The target is a 4Fe-4S dicluster domain-containing protein from a Thermoplasmata archaeon.

Target sequence: MRSVDVKVQTEKCTGCRHCFDVCPVNVFVMHIRTEFPDVIDDAEVAAKFQFRAEKSVAEHGPDCILCNACLTECEGSCITIWDDEGKTYQSVYK

Starting nanobody, numbered sequentially along the chain: QVQLQESGGGLVQAGGSLRLSCAASGRTDSIHMMGWFRQAPGKEREFVAAIFISRGLINYADSVKGRFTISRDNAKNTVYLQMNSLKPEDTAVYYCAATVPLPYYRKKMYWGQGTQVTVSS

This is the structural model for those sequences.
């Protein structure tokens, strides 16, 4: 059986920490943005939100419990989850 | 330390309703999330519904949306799961869970012992 996979689209991640804060099982780890020197922040997200000093990385994606809380809390709408049956869940910020 | 006690499980006919309760005790002032998971025989534990207290967010698994409702009594540190239009595939042990923050931005999940829900055809 395939494990759950979680990915953050780094150029859209504003560093808001919402996914990190809400996740009950510690899927996400915050990294300082200087670890991503070649990433250019997405212009459409930058028009709406301030980019901060950090980027989220889904280092523990296989631990995801499919609660989907991070998907509506991510202000950059940058999280995708694939469940163990291959179904895709895409973040949409509210 | 947080202790969780479930109640309200039992046997019910398909189409029926049950209401589960989960009371939290101990250091409940820092609870970040309270919710419900379930595990059918031979299957992995799966998410059902949760309230993410600090974010004011309620989420449901797709399989229960429109049929199950989670609610919380803040004064009693208790969450409820109202289960309507029950189906045989809802048969499982239902576990209450709570998340509490730890130092250095970590989290700990506490689990109840579970309550059996059986939906007969």
């Amino acid at each position: 059986m395939r494990s759950v996979d979680v990915k953050v689209q780094t150029e859209k991640c504003t560093g808001c920490r919402h996914c990190f804060d809400v996740c009950p099982v510690n899927v996400f780890v915050m990294h300082i943005r200087t670890e991503f020197p070649d990433v250019i922040d997405d212009a459409e997200v930058a028009a709406k939100f301030q980019f901060r000093a950090e980027k989220s990385v889904a280092e523990h994606g296989p631990d995801c419990i499919l609660c989907n809380a991070c998907l509506t809390e991510c202000e950059g709408s940058c999280i995708t989850i694939w469940d163990d049956e291959g179904k895709t869940y895409q973040s949409v910020y509210k | 330390q947080v202790q969780l006690q479930e109640s309200g499980g039992g046997l019910v006919q398909a189409g029926g309703s049950l209401r589960l309760s989960c009371a939290a005790s101990g250091r409940t002032d820092s609870i970040h999330m309270m919710g419900w998971f379930r595990q059918a025989p031979g299957k992995e534990r799966e998410f059902v519904a949760a309230i993410f207290i600090s974010r004011g967010l309620i989420n449901y698994a797709d399989s229960v949306k429109g049929r199950f409702t989670i609610s919380r009594d803040n004064a009693k540190n208790t969450v409820y799961l109202q289960m309507n239009s029950l189906k045989p595939e809802d048969t499982a042990v239902y576990y209450c869970a709570a998340t509490v923050p730890l130092p250095y931005y970590r989290k700990k999940m506490y689990w109840g012992q579970g309550t059996q829900v059986t939906v007969s055809s």

All structures and binding outcomes here are computed predictions, and none has been measured in an experiment.

What happens when the starting nanobody takes F52Y in CDR2 and M109R in CDR3? The pair is predicted to weaken binding greatly. Beforehand, binder F52 lies against the target's V22, P24, C67 and A69, and binder M109 also touches P24. Afterward, the nanobody cannot be placed reliably. Both mutations bring polar groups to a largely nonpolar surface, but this trial cannot divide the blame between them.

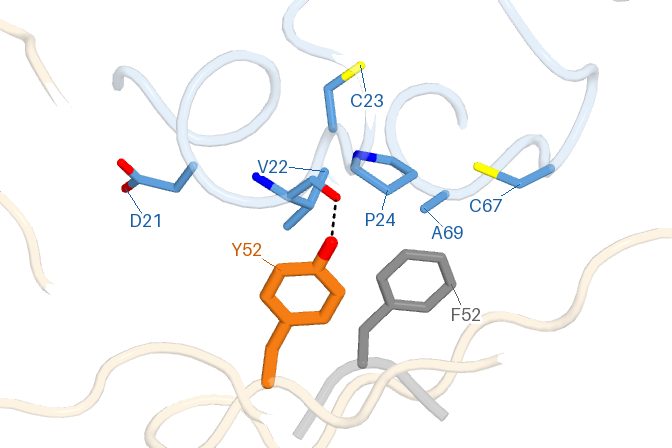
F52Y near target V22, P24, C67 and A69, with the old side chain gray, the new one orange and target residues blue. These views use one predicted model apiece and draw its polar contacts as dashes; only those that persist from model to model count as bonds in the text.

How does the starting design respond to V100I in CDR3? It is expected to become a stronger binder, and this variant is now the running best. Neither valine nor the larger isoleucine touches the target consistently. Elsewhere, binder H32 gains contact with target V22, and binder K107 gains a hydrogen bond to the backbone of target D21, so the effect may come indirectly through loop shape.

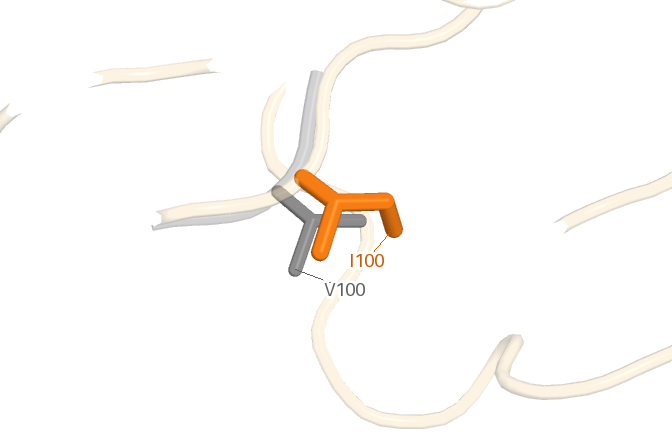
V100I, with no target residue near enough to be drawn.

With I100 in place, what does L57H in CDR2 do? It is predicted to weaken binding severely and is dropped. The leucine rests against target A69 and E73, whereas the histidine variant has no dependable binding pose. A polar ring may be a poor substitute for an aliphatic side chain against this helix.

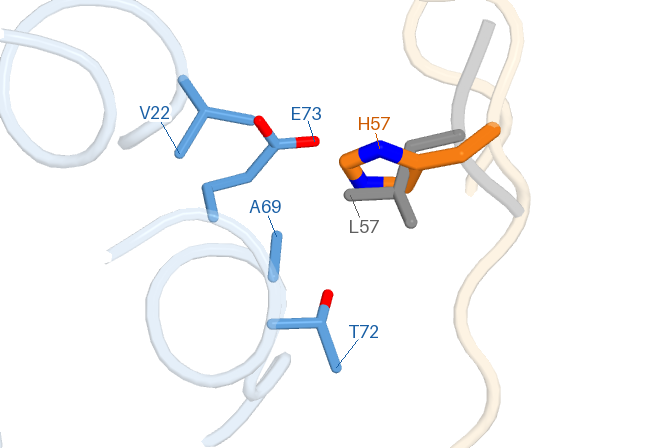
L57H beside target V22, A69, T72 and E73.

What follows from F52I in CDR2? A much weaker binder is expected. Phenylalanine spans target V22, P24, C67 and A69, and with isoleucine the nanobody's position becomes uncertain. Both side chains are hydrophobic, which suggests that the size and flat shape of the ring matter too.

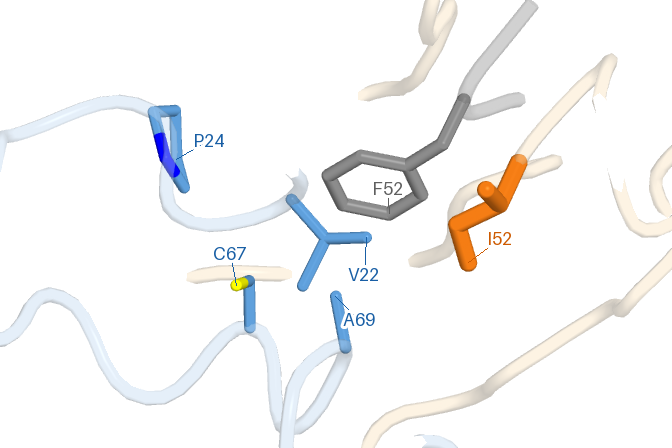
F52I with target V22, P24, C67 and A69.

How does T99F in CDR3 fare? Binding is predicted to weaken sharply. The small threonine sits against target P24, and no convincing complex emerges once it is replaced. There is probably too little room here for a phenyl ring.

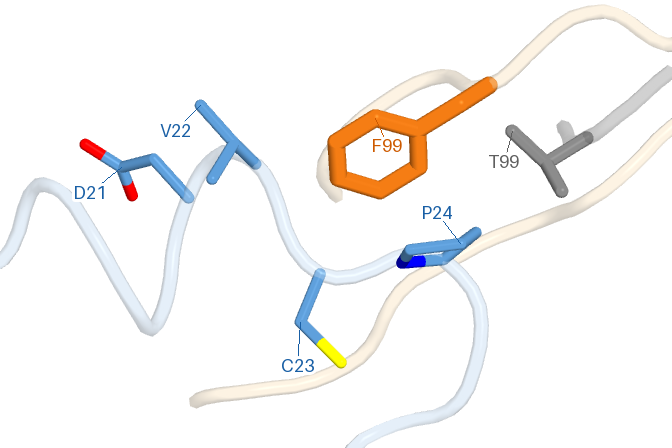
T99F next to target D21, V22, C23 and P24.

What is the effect of R55Y in CDR2? It is predicted to strengthen binding and joins I100 in the running best. Arginine touches target H18 and V22 and forms a salt bridge with E73. Tyrosine instead lies against target D21, V22 and E73 and hydrogen bonds to the V22 backbone, while binder L57 loses contact with E73. The new fit apparently more than makes up for the lost charge pair.

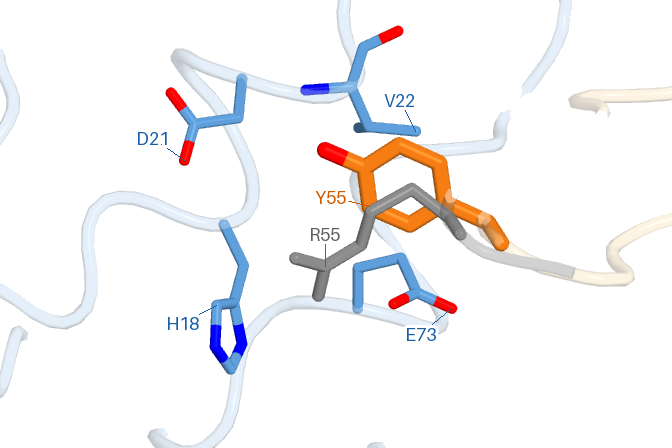
R55Y among target H18, D21, V22 and E73.

On this new background, what does F52M bring? The variant is expected to be a far weaker binder. Methionine keeps contact with target P24 but gives up V22, C67 and A69, and the nanobody shifts. Binder T99 gains a hydrogen bond to the target's P24 backbone, but binder H32 loses its hold on target V22. A flexible chain seems unable to seat the interface as the ring does.

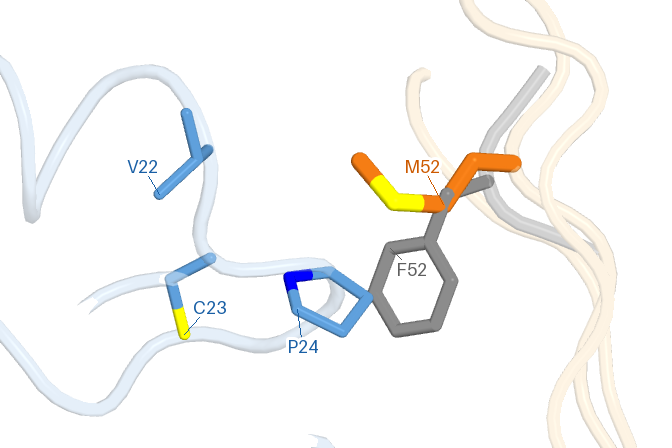
F52M near target V22, C23 and P24, with the old binder laid onto the new pose.

And what of F52L? This too is predicted to weaken binding greatly. The phenylalanine's contacts with target V22, P24, C67 and A69 give way to an arrangement too uncertain to interpret. Leucine branches at the same carbon as phenylalanine, but presumably covers too little of the patch.

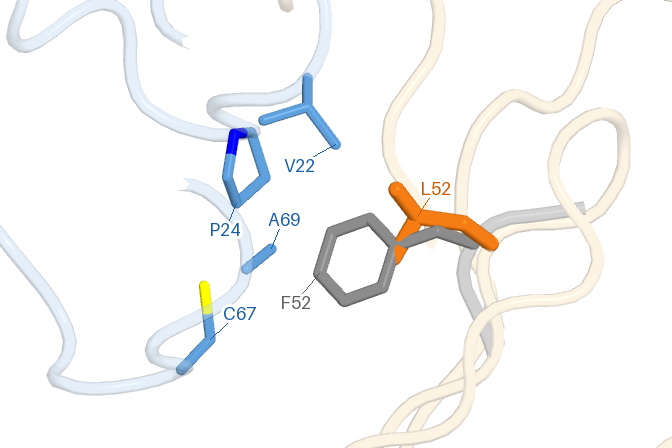
F52L laid onto the earlier design's pose, with target V22, P24, C67 and A69.

What comes of Y105M in CDR3? Predicted binding is about the same, and the running best keeps Y105. Either side chain leans on target F20, so nonpolar contact may be enough here, without a ring or hydroxyl.

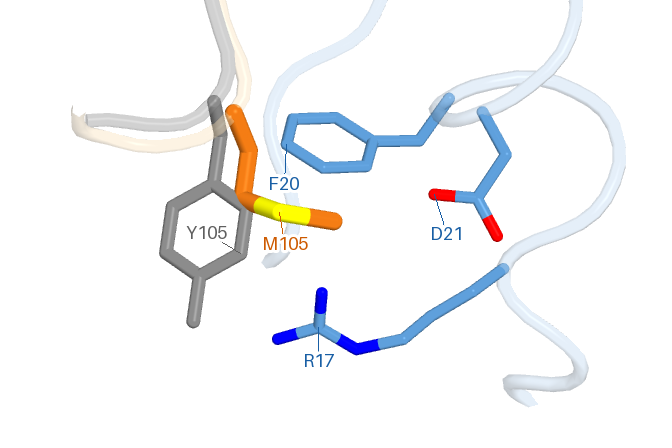
Y105M beside target R17, F20 and D21.

What happens when N59T in CDR2 is combined with T99S in CDR3? A stronger binder is expected, and both mutations enter the running best. Asparagine hydrogen bonds to the backbone of target C67 and N68; threonine keeps the C67 bond and adds contact with A69. At binder position 99, serine still touches target P24 and now hydrogen bonds to its backbone. Binder H32, L57 and M109 also pick up contacts with target P24, E73 and V25, respectively. Compact hydroxyl side chains may allow a closer fit, though neither mutation can be credited alone.

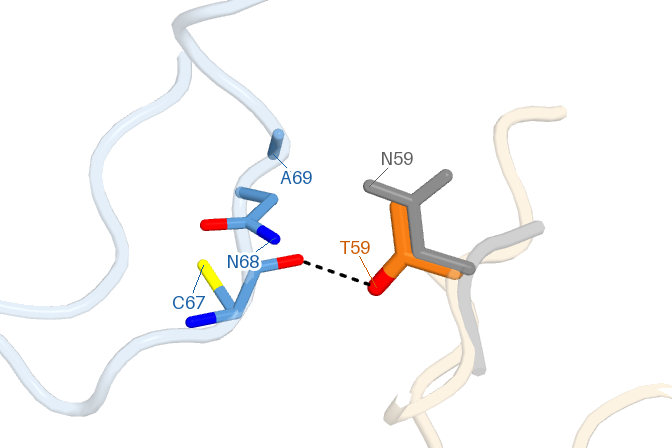
N59T alongside target C67, N68 and A69.

How does the design fare with both F52I in CDR2 and K107I in CDR3? Together they are predicted to weaken binding. Binder I52 retains contact with target V22 and P24 but no longer reaches C67 or A69. The lysine donates hydrogen bonds to the backbone of target F20, D21 and C23, which the side chain of I107, now against target P24 and V25, cannot do. Either loss could contribute. The setback is milder than for F52I earlier, but the background has also changed.

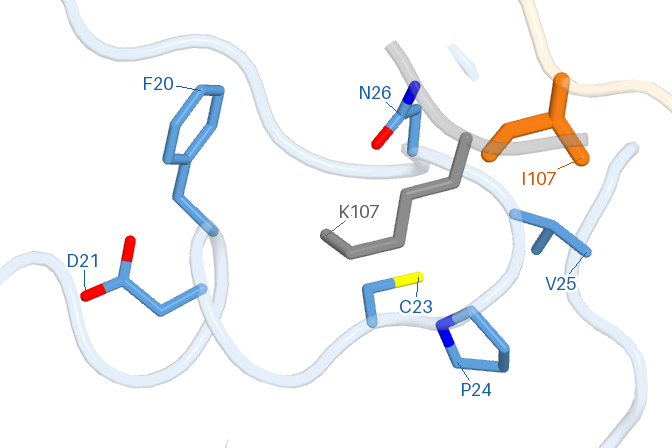
K107I with target F20, D21, C23, P24, V25 and N26.

What does F52Y do by itself? It is expected to give a weaker binder, so F52 stays. Tyrosine touches the same target residues, V22, P24, C67 and A69, but binder L57 parts from target E73, and binder F37 and W111 from target M1. The local contacts do not explain the result, although the added hydroxyl may be costly in nonpolar surroundings.

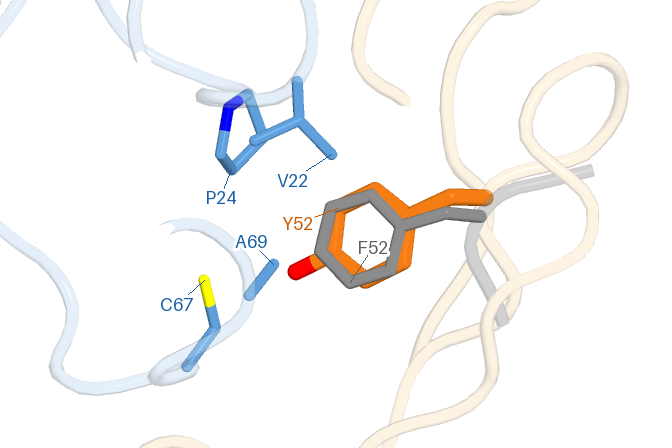
F52Y amid target V22, P24, C67 and A69.

How does R106L in CDR3 compare with the running best? Predicted binding hardly changes, and the mutation is not kept. Arginine and leucine both only graze target N26. Binder F37 and W111 again lose target M1, which suggests that those framework contacts count for little.

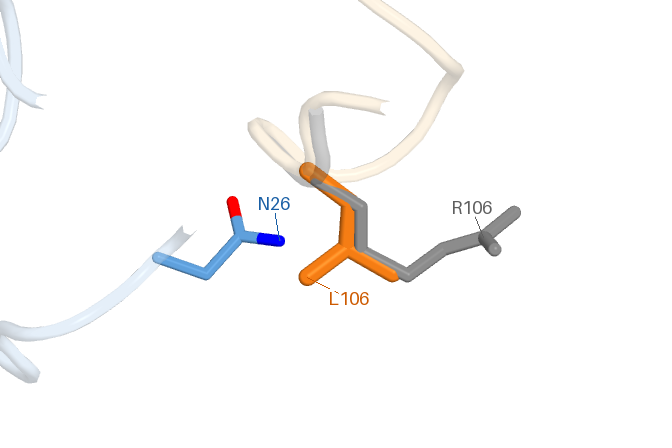
R106L near target N26.

What is the result of L57R in CDR2? Binding is predicted to weaken drastically. Leucine's contacts with target A69 and E73 are replaced by no trustworthy pose. Arginine could in principle pair with the glutamate, but the site appears to prefer compact, nonpolar packing.

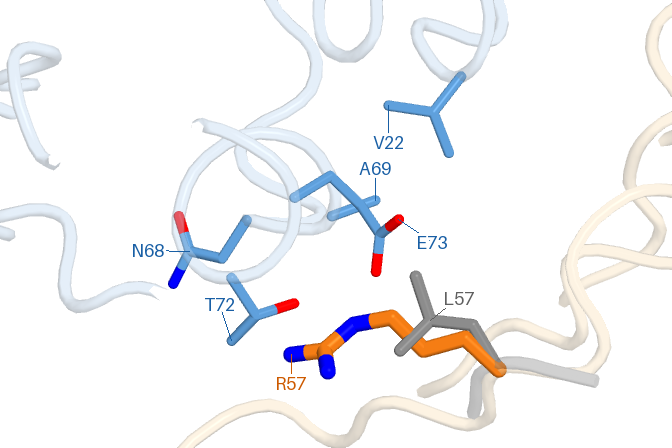
L57R laid onto the earlier design's pose, with target V22, N68, A69, T72 and E73.

What if CDR2 takes Y55H and L57N together? The expected result is a much weaker binder. In the running best, Y55 covers target D21 and V22, and L57 meets target A69 and E73; the variant cannot be positioned with confidence. A polar residue at 57 is a plausible cause given the earlier trials there, but Y55H may share responsibility.

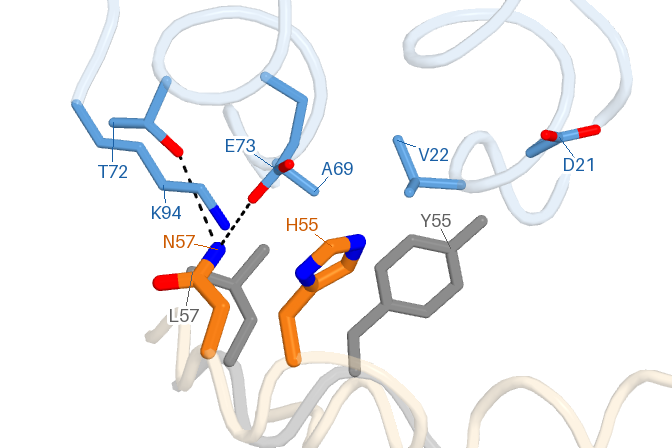
Y55H and L57N near target D21, V22, A69, T72 and E73.

How does H32W in CDR1 affect the design? It is predicted to weaken binding. Tryptophan preserves histidine's contact with target V22 and the hydrogen bond to its backbone, but touches D21 in place of P24. Binder Y55 meanwhile moves from target D21 to E73. The larger ring may crowd this part of the interface.

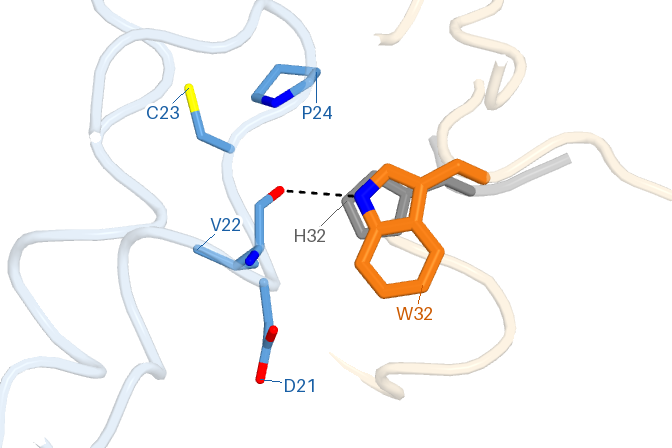
H32W beside target D21, V22, C23 and P24.

Where does Y55I in CDR2 lead? The variant is expected to bind about as well, and the running best retains Y55. Tyrosine lies against target D21 and V22, while isoleucine only brushes V22 and E73, and binder H32 loses target P24. The ring thus seems dispensable, and the earlier gain from R55Y may owe something to removing arginine.

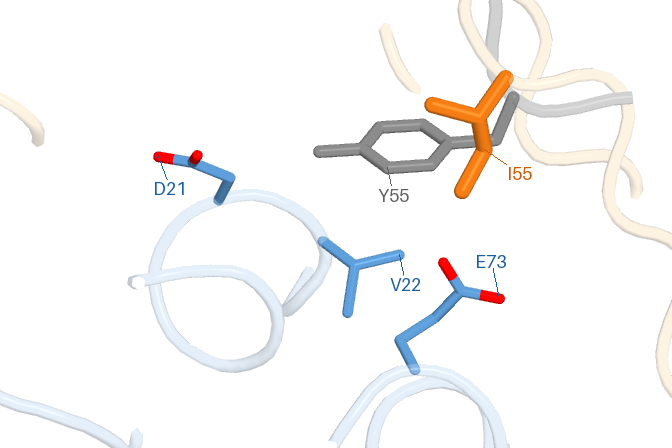
Y55I with target D21, V22 and E73.

What happens with R106S in CDR3? Predicted binding stays roughly level, so R106 remains. Serine, like arginine, makes only glancing contact with target N26, consistent with a position where size and charge matter little.

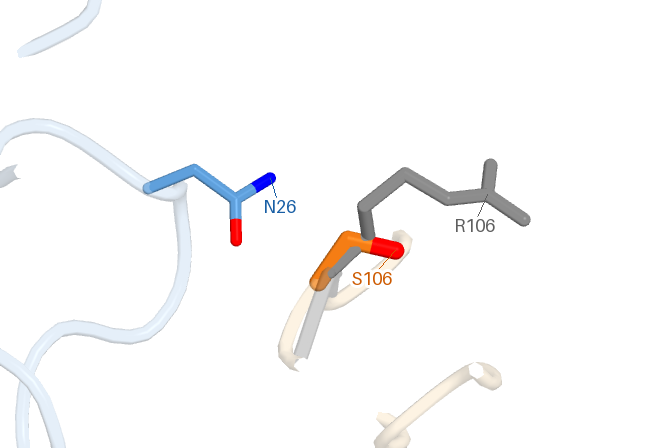
R106S next to target N26.

The best design overall carries R55Y, N59T, T99S and V100I, and is expected to be a far stronger binder than the starting nanobody.

Its sequence: QVQLQESGGGLVQAGGSLRLSCAASGRTDSIHMMGWFRQAPGKEREFVAAIFISYGLITYADSVKGRFTISRDNAKNTVYLQMNSLKPEDTAVYYCAASIPLPYYRKKMYWGQGTQVTVSS

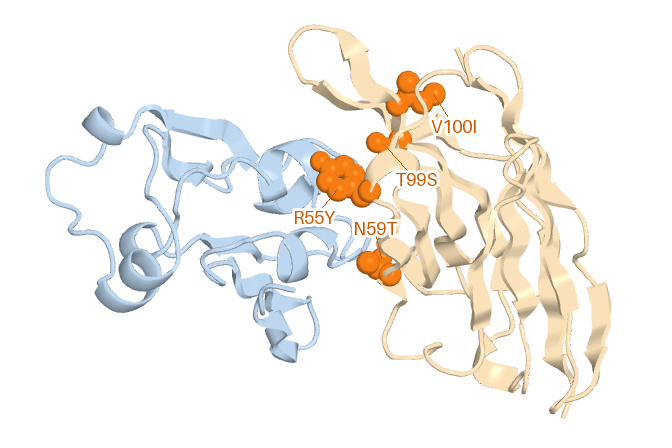
The whole final complex, with the target pale blue, the binder pale orange and side chains that differ from the start as orange spheres.

The predictions favor a binder that covers the target's nonpolar patch at V22, P24, C67 and A69 and hydrogen bonds to the backbone around it. At binder position 52 they favor phenylalanine over isoleucine, leucine, methionine and even tyrosine. At 57 they favor leucine against the target's A69 and E73, with polar or charged replacements best avoided. Threonine at 59 and serine at 99, tested only as a pair, suit the target backbone at C67 and P24, and isoleucine at 100 seems to help indirectly.

The predictions also favor histidine at binder position 32 and, less certainly, lysine at 107, which bonds to the backbone of target F20, D21 and C23. Extra bulk near target V22 and P24, as with tryptophan at 32 or phenylalanine at 99, is disfavored. There is more freedom at binder position 55, where tyrosine or isoleucine serves, at 105, where tyrosine or methionine meets target F20, and at 106, which tolerates charged, nonpolar and small polar side chains alike.